Antibody variants against a RelE/ParE family toxin

The target is a type II toxin-antitoxin system RelE/ParE family toxin from Myxococcia: MTRYRILPPAKEELRNASRWYEEQREGLGHVLLDEFEERLGLALEQPQAGTIVGVTARGLPIRRHRLRRFARYSILMFVDEDGTPTVLAFSHSSRDPEHWKDRIR

The starting antibody Fv, numbered sequentially along each chain, is: VH: QVQLVESGPGLVQPSQSLSITCTVSGFSLTSYSVHWVRQSPGKGLEWLGVIWASGNSFYNAAFISRLSITKDNSKSQVFFKMNSLQPNDTAVYYCDRGDPEDDYLDYWGQGTLVTVSA VL: DVLMTQSPLSLPVSLGDQASISCRSSQTSELLRPIFPPEWYLQKPGQSPKLLIYKVSNRAYGVPDRFSGSGSGTDFTLKISRVEAEDLGVYYCFQQSVYSDTFGGGTKLEIK

The two are predicted to dock like this:
Amino acid sequence: MTRYRILPPAKEELRNASRWYEEQREGLGHVLLDEFEERLGLALEQPQAGTIVGVTARGLPIRRHRLRRFARYSILMFVDEDGTPTVLAFSHSSRDPEHWKDRIR
Amino acid sequence: QVQLVESGPGLVQPSQSLSITCTVSGFSLTSYSVHWVRQSPGKGLEWLGVIWASGNSFYNAAFISRLSITKDNSKSQVFFKMNSLQPNDTAVYYCDRGDPEDDYLDYWGQGTLVTVSA
Amino acid sequence: DVLMTQSPLSLPVSLGDQASISCRSSQTSELLRPIFPPEWYLQKPGQSPKLLIYKVSNRAYGVPDRFSGSGSGTDFTLKISRVEAEDLGVYYCFQQSVYSDTFGGGTKLEIK
């Protein structure tokens, strides 16, 4: 449906989180993935939603979309110059709030 | 020119460790992931693991207890180590570059044959 | 482990025929996600595998338009509209998942 992109560092973060929850309880990593997909879908439908937490080098706003059940996680994303929504991070609240800044073009 | 070259021992005795070095050129390990895949007659292609640009690794669960992937960004080298080899680990081992957009295996090395003697 | 099942395992064709190769995930489809779209790789005789199709249906650089990919959910198809001699080799589907990435078992395309 809507075209989007997940950058490799964000994929890494998503896989690591999913594996960690799956190790805590069978199936819990999939619940995390379900919520990620739901939140991403809402963000794609409402491109001006989310808290602006920074800008790209070209001045495009970077928006944070917090998960509900997994409230320590947020999707950080922007709409790239070609119009493609791009997830640059799947960020845990315990990390440096600027850990993703070297991923910006 | 993007290039990946595997360098391995060729022959390994059972129960010993395998070390393969992947030397890359034409791209930076600080910007791209490197994946490892092996190919054997009985099992076809098997994905073994990845080391991301961050330096973190993620392994196929079937290999996690005996596999280590590390790298040296300044030398443009990725190091693959697998312990406790058995004859069914005989395969051609590849290192592959992950695409920076979606992590597809866009460039493959030539592969290096590793034979574990029976 | 979650397996990707390819069919057929061997596909003999005449030059100019249409070819169709299927890839299906196992019943544990919880490990396969739309956010990890499948890919296809071709390994020609004596060569390393090469990326052919990514994100279900996008052709990699230099791949002719006679190759097309399609599918959704757990079922994916690669089609070749007019097989040429250079298309000979083994075709692998590839799917990322939560705990590992998985190749299909391969389909050998053979010219009769």
């Amino acid at each position: 449906m809507t075209r989007y992109r997940i950058l490799p560092p964000a994929k890494e973060e998503l896989r690591n989180a999913s594996r960690w929850y799956e190790e805590q309880r069978e199936g819990l990593g999939h619940v995390l993935l379900d919520e990620f997909e739901e939140r991403l879908g809402l963000a794609l439908e409402q491109p001006q939603a989310g808290t602006i937490v920074g800008v790209t080098a070209r001045g495009l706003p970077i928006r944070r979309h917090r998960l509900r059940r997994f409230a320590r996680y947020s999707i950080l994303m922007f709409v790239d110059e070609d119009g493609t929504p791009t997830v640059l991070a799947f960020s845990h609240s315990s990390r440096d709030p600027e850990h993703w800044k070297d991923r910006i073009r | 020119q993007v290039q990946l070259v595997e360098s391995g021992p060729g022959l390994v005795q059972p129960s010993q460790s395998l070390s393969i070095t992947c030397t890359v050129s034409g791209f930076s390990l600080t910007s791209y992931s490197v994946h490892w895949v092996r190919q054997s007659p009985g099992k076809g292609l098997e994905w073994l693991g990845v080391i991301w640009a961050s330096g973190n690794s993620f392994y196929n669960a079937a290999f996690i207890s005996r596999l280590s992937i590390t790298k040296d960004n300044s030398k443009s080298q990725v190091f693959f180590k697998m312990n406790s080899l058995q004859p069914n680990d005989t395969a051609v081992y590849y290192c592959d570059r992950g695409d920076p957009e979606d992590d597809y295996l866009d460039y493959w090395g030539q592969g290096t044959l590793v034979t574990v003697s029976a | 482990d979650v397996l990707m099942t390819q069919s057929p395992l061997s596909l003999p064709v005449s030059l100019g025929d249409q070819a169709s190769i299927s890839c299906r995930s196992s019943q544990t489809s919880e490990l396969l996600r739309p956010i990890f779209p499948p890919e296809w790789y071709l390994q020609k005789p004596g060569q390393s595998p090469k990326l052919l199709i990514y994100k279900v249906s996008n052709r990699a650089y230099g791949v002719p338009d006679r190759f097309s990919g399609s599918g959704s959910g757990t079922d994916f198809t690669l089609k070749i509209s007019r097989v040429e001699a250079e298309d000979l080799g083994v075709y692998y589907c590839f799917q990322q998942s939560v705990y590992s990435d998985t190749f299909g078992g391969g389909t050998k395309l053979e010219i009769k």

All the structures and binding outcomes here are predicted by computation, and none has been measured.

1. We begin with heavy-chain W52→R + N56→K, and the modelled interface deteriorates sharply. In the starting design, these CDR-H2 residues meet the target's E12: W52 lies against it and neighbouring R15, while N56 hydrogen-bonds to it. The variant cannot be placed reliably, so we have no new contacts to interpret.

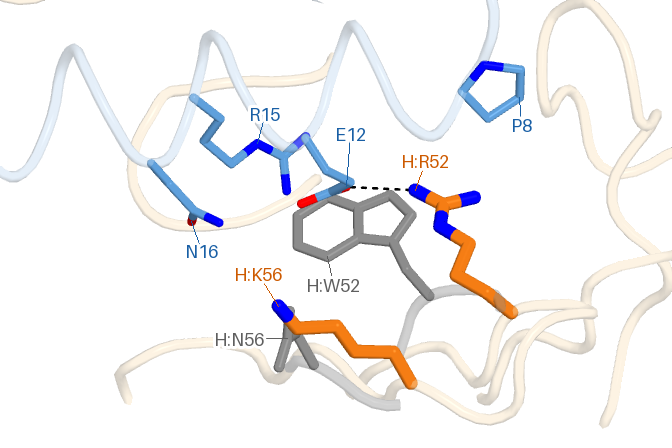
Heavy-chain W52→R + N56→K near target E12 and R15, with old side chains gray, new ones orange and target residues blue. Throughout, dashed lines are the polar contacts of just the one model drawn; the discussion ignores those that don't recur across predictions.

2. With heavy-chain W52→E alone, the modelled interface also deteriorates badly. Glutamate forms a salt bridge to target R15, but the pose shifts and light-chain R33 loses its bridges to target D34 and E37. An acid beside the target's E12 is probably a poor replacement for a broad aromatic ring.

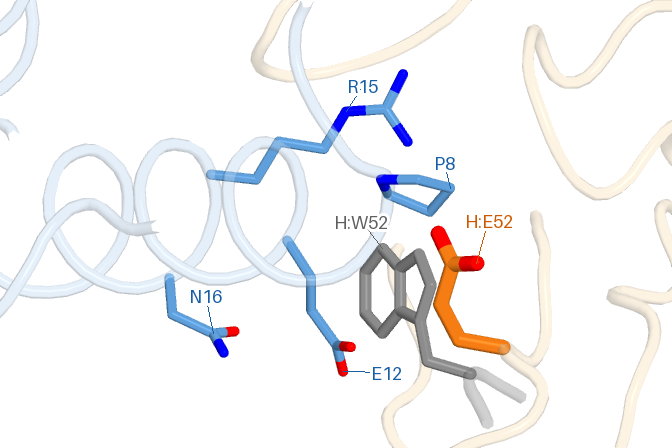
Heavy-chain W52→E beside target E12 and R15.

3. Light-chain I35→F, in CDR-L1, leaves the modelled interface about level. Isoleucine touches target I6, F36 and E37, whereas phenylalanine rests on target Y4. The light-chain R33 salt bridges disappear again, so their loss need not be costly.

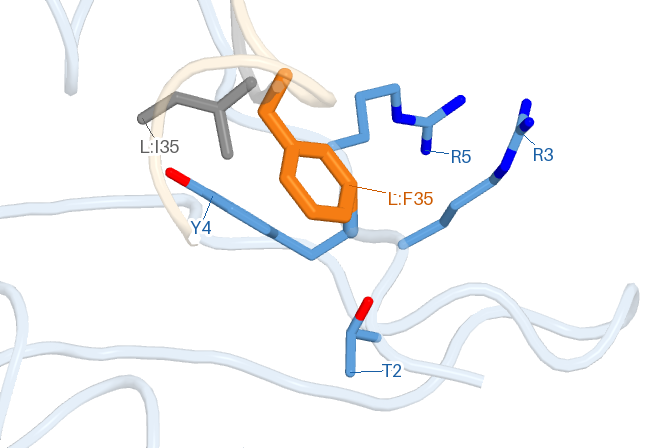
Light-chain I35→F near target Y4 and R5, with the old binder overlaid on the new pose.

4. Next comes heavy-chain N56→A + light-chain P34→L, where the modelled interface deteriorates greatly. Leucine settles against target Y4, which proline only grazes, but alanine cannot keep the hydrogen bond to target E12. That lost bond is a plausible cause, though the pair hides each substitution's share.

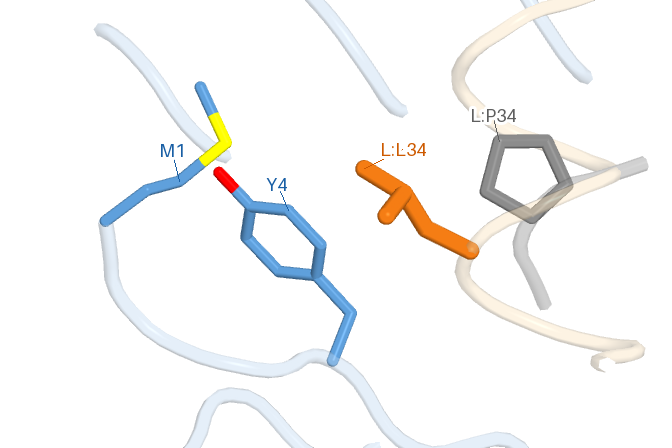
Light-chain P34→L near target M1 and Y4, with the old binder overlaid on the new pose.

5. Under light-chain P34→A + F36→D, the modelled interface deteriorates. Alanine reaches the target's F36, and aspartate replaces ring packing on target K11 with a salt bridge. Meanwhile, light-chain I35 comes away from target I6 and F36. The new charge pair may not repay the lost nonpolar contact. The starting design is still the running best.

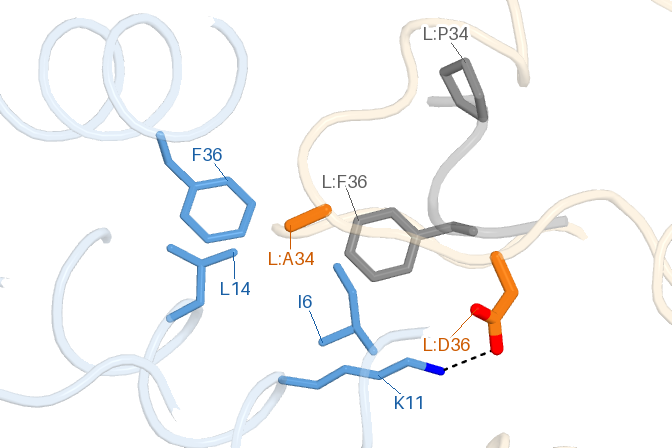
Light-chain P34→A + F36→D near target I6, K11 and F36, with the old binder overlaid on the new pose.

6. Heavy-chain P100→K changes CDR-H3, and the modelled interface improves. Both residues merely brush target P8, and light-chain Q96 loses its hydrogen bond to target K11, so the contacts do not explain the gain. Removing proline may let the loop settle differently. This variant becomes the running best.

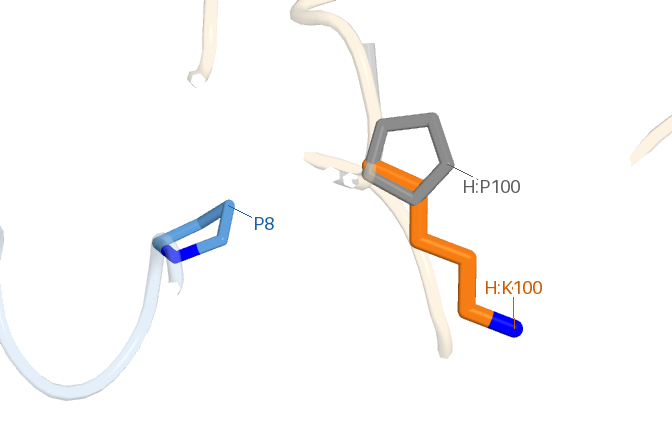
Heavy-chain P100→K beside target P8.

7. From there we try heavy-chain W52→R + K100→M, and the modelled interface deteriorates steeply. Arginine still lies against target E12, but without a salt bridge, and methionine finds no lasting contact. The backbone hydrogen bond from heavy-chain Y59 to target R19 also goes. Both variants with R52 fare poorly, although each carries another substitution.

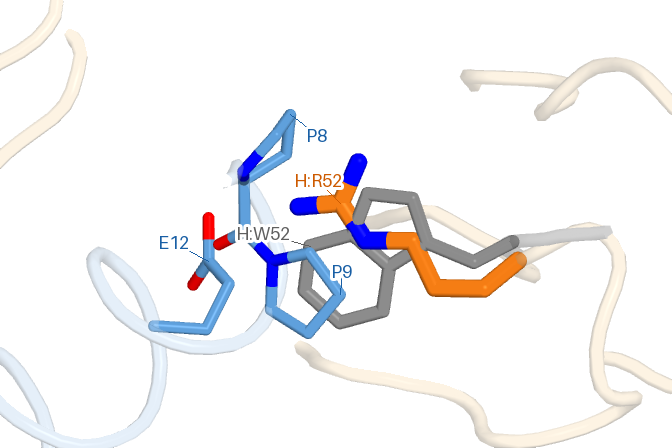
Heavy-chain W52→R near target P8, P9 and E12, with the old binder overlaid on the new pose.

8. For heavy-chain D102→G, the modelled interface deteriorates severely. The backbone hydrogen bond to target K11 survives, but heavy-chain D103 leaves target P8 and light-chain E30 leaves target H30. Glycine may loosen CDR-H3, and it also removes a negative charge near the target's basic R5 and K11.

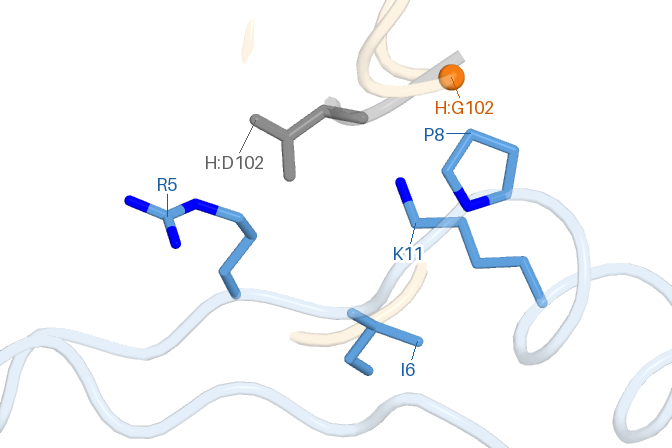
Heavy-chain D102→G near target R5, P8 and K11.

9. Heavy-chain Y59→T makes little difference to the modelled interface. This residue bonds to target R19 through its backbone, which threonine does too, so the ring seems dispensable. Light-chain Q96 regains its bond to target K11, but the running best stays unchanged.

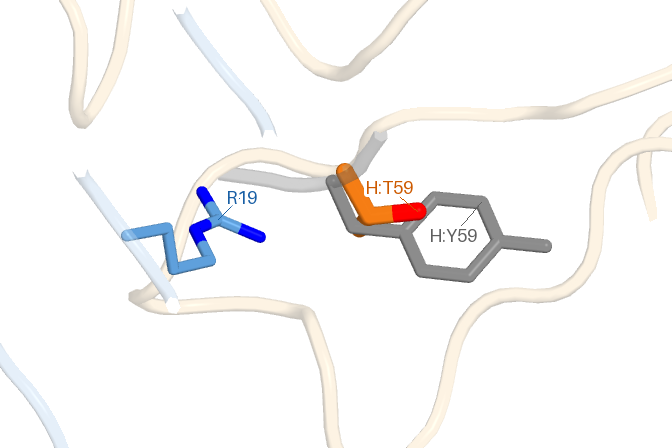
Heavy-chain Y59→T beside target R19.

10. With heavy-chain W52→Y + light-chain P34→E, the modelled interface improves. Tyrosine keeps an aromatic ring against target E12 and adds a hydrogen bond to R15. Glutamate trades proline's backbone bond to target Y4 for packing on that residue and a salt bridge to R3. The pose shifts, and heavy-chain D103 forms a salt bridge to target K11 as heavy-chain D102 loses its backbone bond there. We cannot divide the credit, and both substitutions enter the running best.

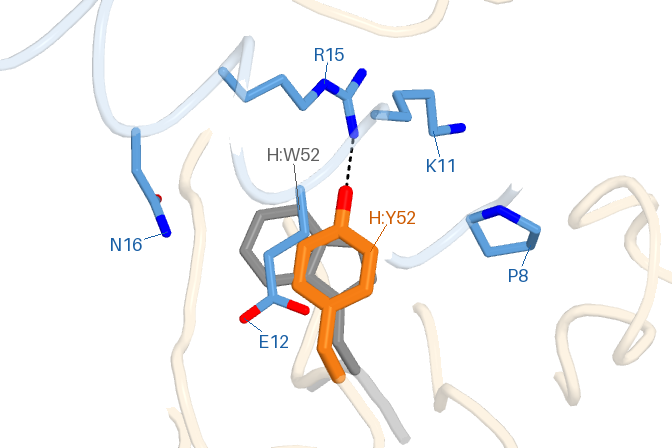
Heavy-chain W52→Y near target E12 and R15.

11. The modelled interface holds steady under heavy-chain K100→R + light-chain E34→Q. Arginine, like lysine, sits near the similarly charged target R105. Glutamine keeps the packing on target Y4 but gives up the bridge to R3, suggesting that this bridge is not essential. Neither substitution is kept.

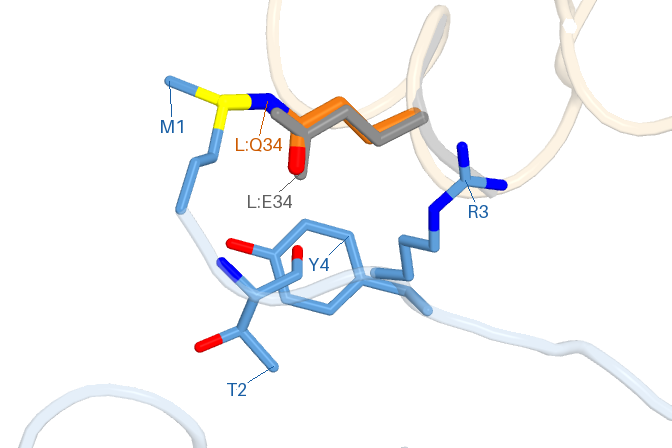
Light-chain E34→Q near target R3 and Y4.

12. Now take heavy-chain Y52→S + light-chain I35→S: the modelled interface deteriorates. Heavy-chain S52 hydrogen-bonds to target E12 but loses the bond to R15. Light-chain S35 retains target Y4 and I6 and lets go of R5. Losing the ring would fit the earlier results at heavy-chain 52, though its effect is not isolated here.

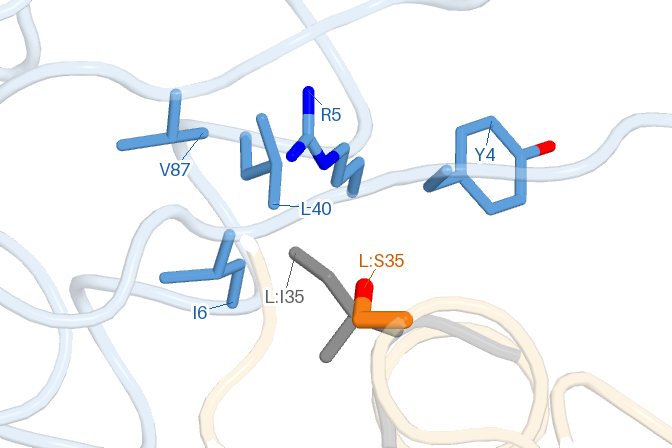
Light-chain I35→S near target Y4, R5 and I6.

13. When we make heavy-chain S54→Y, the modelled interface deteriorates dramatically. Serine's hydrogen bond to target E12 gives way to a ring resting on target P9, and heavy-chain D103 loses its hold on target K11. Tyrosine is probably too large to put its hydroxyl where serine's sits.

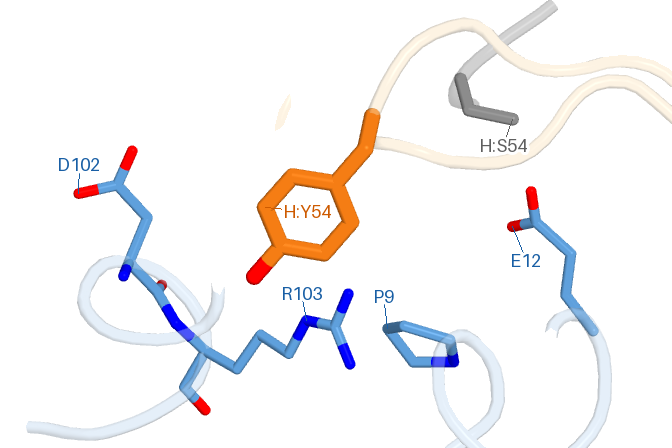
Heavy-chain S54→Y near target P9 and E12.

14. Heavy-chain D103→T causes the modelled interface to deteriorate. Aspartate lies against target P8 and K11 and pairs with the lysine's charge, while neutral threonine scarcely reaches K11. Heavy-chain D102 recovers its backbone bond to that lysine, but this apparently cannot replace the salt bridge and packing.

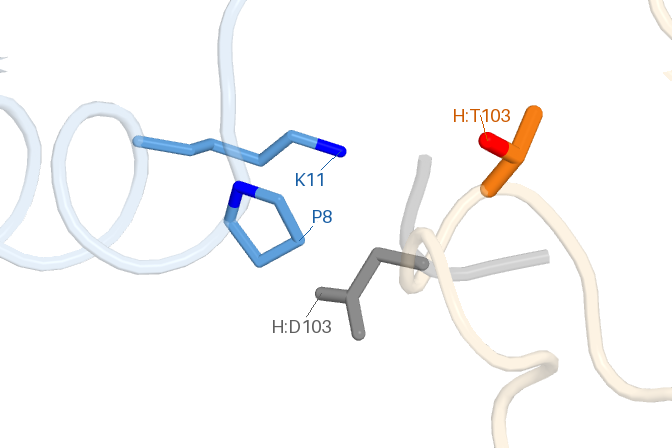
Heavy-chain D103→T beside target P8 and K11.

15. After heavy-chain E101→S + light-chain V56→A, the modelled interface is much as before. Serine keeps the backbone hydrogen bond to target R5 and drops the salt bridge. Light-chain 56, in CDR-L2, has no stable contact with either side chain. We keep the running best.

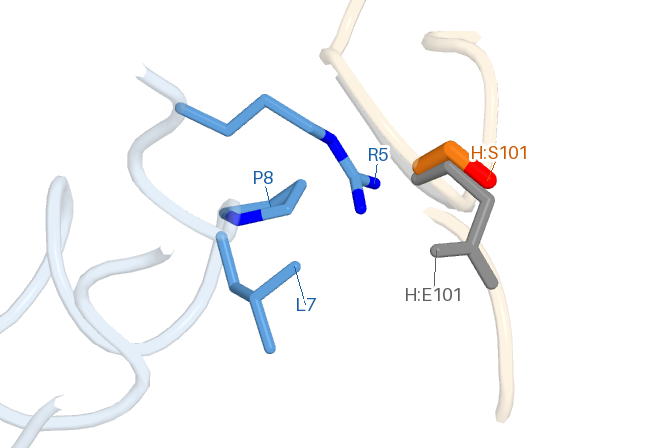
Heavy-chain E101→S near target R5, L7 and P8.

16. Heavy-chain E101→Y likewise leaves the modelled interface essentially unchanged. Tyrosine skims the target from R5 to P8 and forms neither of glutamate's bonds to R5. Those bonds appear dispensable, perhaps because neighbouring heavy-chain D102 also pairs with that arginine in the running best, which stays in place.

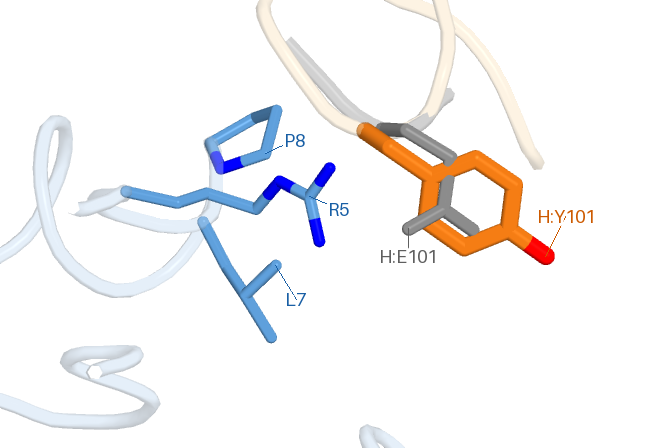
Heavy-chain E101→Y near target R5, L7 and P8.

17. With light-chain I35→G + Y99→T, the modelled interface neither improves nor deteriorates appreciably. Glycine keeps only faint contact with the target's Y4 and I6. In CDR-L3, threonine abandons tyrosine's packing on target S18 and H30 and its bonds to the backbone of G29 and H30. Light-chain S100 gains a backbone bond to target R15, but the contacts hardly explain why so much loss is tolerated. The pair is not adopted.

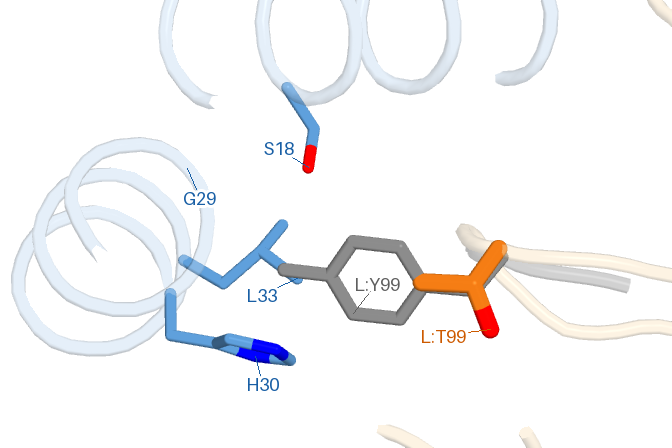
Light-chain Y99→T near target S18, G29 and H30.

The best design overall is variant 10, carrying heavy-chain W52→Y + P100→K + light-chain P34→E. Its interface is predicted with confidence and is greatly improved over the start: VH: QVQLVESGPGLVQPSQSLSITCTVSGFSLTSYSVHWVRQSPGKGLEWLGVIYASGNSFYNAAFISRLSITKDNSKSQVFFKMNSLQPNDTAVYYCDRGDKEDDYLDYWGQGTLVTVSA VL: DVLMTQSPLSLPVSLGDQASISCRSSQTSELLREIFPPEWYLQKPGQSPKLLIYKVSNRAYGVPDRFSGSGSGTDFTLKISRVEAEDLGVYYCFQQSVYSDTFGGGTKLEIK

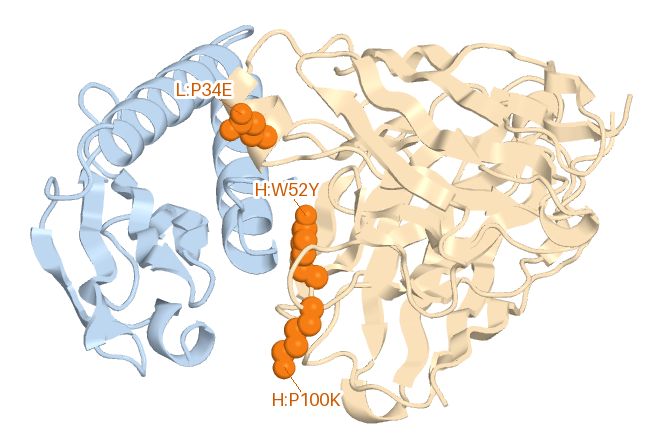
The final complex, with the target pale blue, the binder pale orange and the side chains that differ from the start as orange spheres.

So what does this target want? The predictions favor a binder centred on the helix bearing its K11, E12 and R15. Facing E12 and R15, they favor an aromatic ring at heavy-chain 52, with tyrosine in the best design, supported by the small hydrogen-bonding side chains of heavy-chain S54 and N56. Toward the target's R5 and K11, they favor aspartates at heavy-chain 102 and 103, and lysine over proline at heavy-chain 100.

The light chain completes the modelled interface. Its F36 covers target I6 and K11, its V98 meets target L14, R15 and L33, and its D101 pairs with target R15, although the last two are never varied. Glutamate or glutamine appears to serve at light-chain 34, against target Y4. There is more freedom at heavy-chain 59 and 101, and apparently at light-chain 35 and 99.

The predictions argue against charged residues at heavy-chain 52, bulk at 54, glycine at 102 and loss of the acid at 103. Less certainly, they discourage replacing heavy-chain N56 or light-chain F36. Above all, they give no reason to trade an aromatic contact for a salt bridge, since the modelled interface deteriorates in both variants that do so.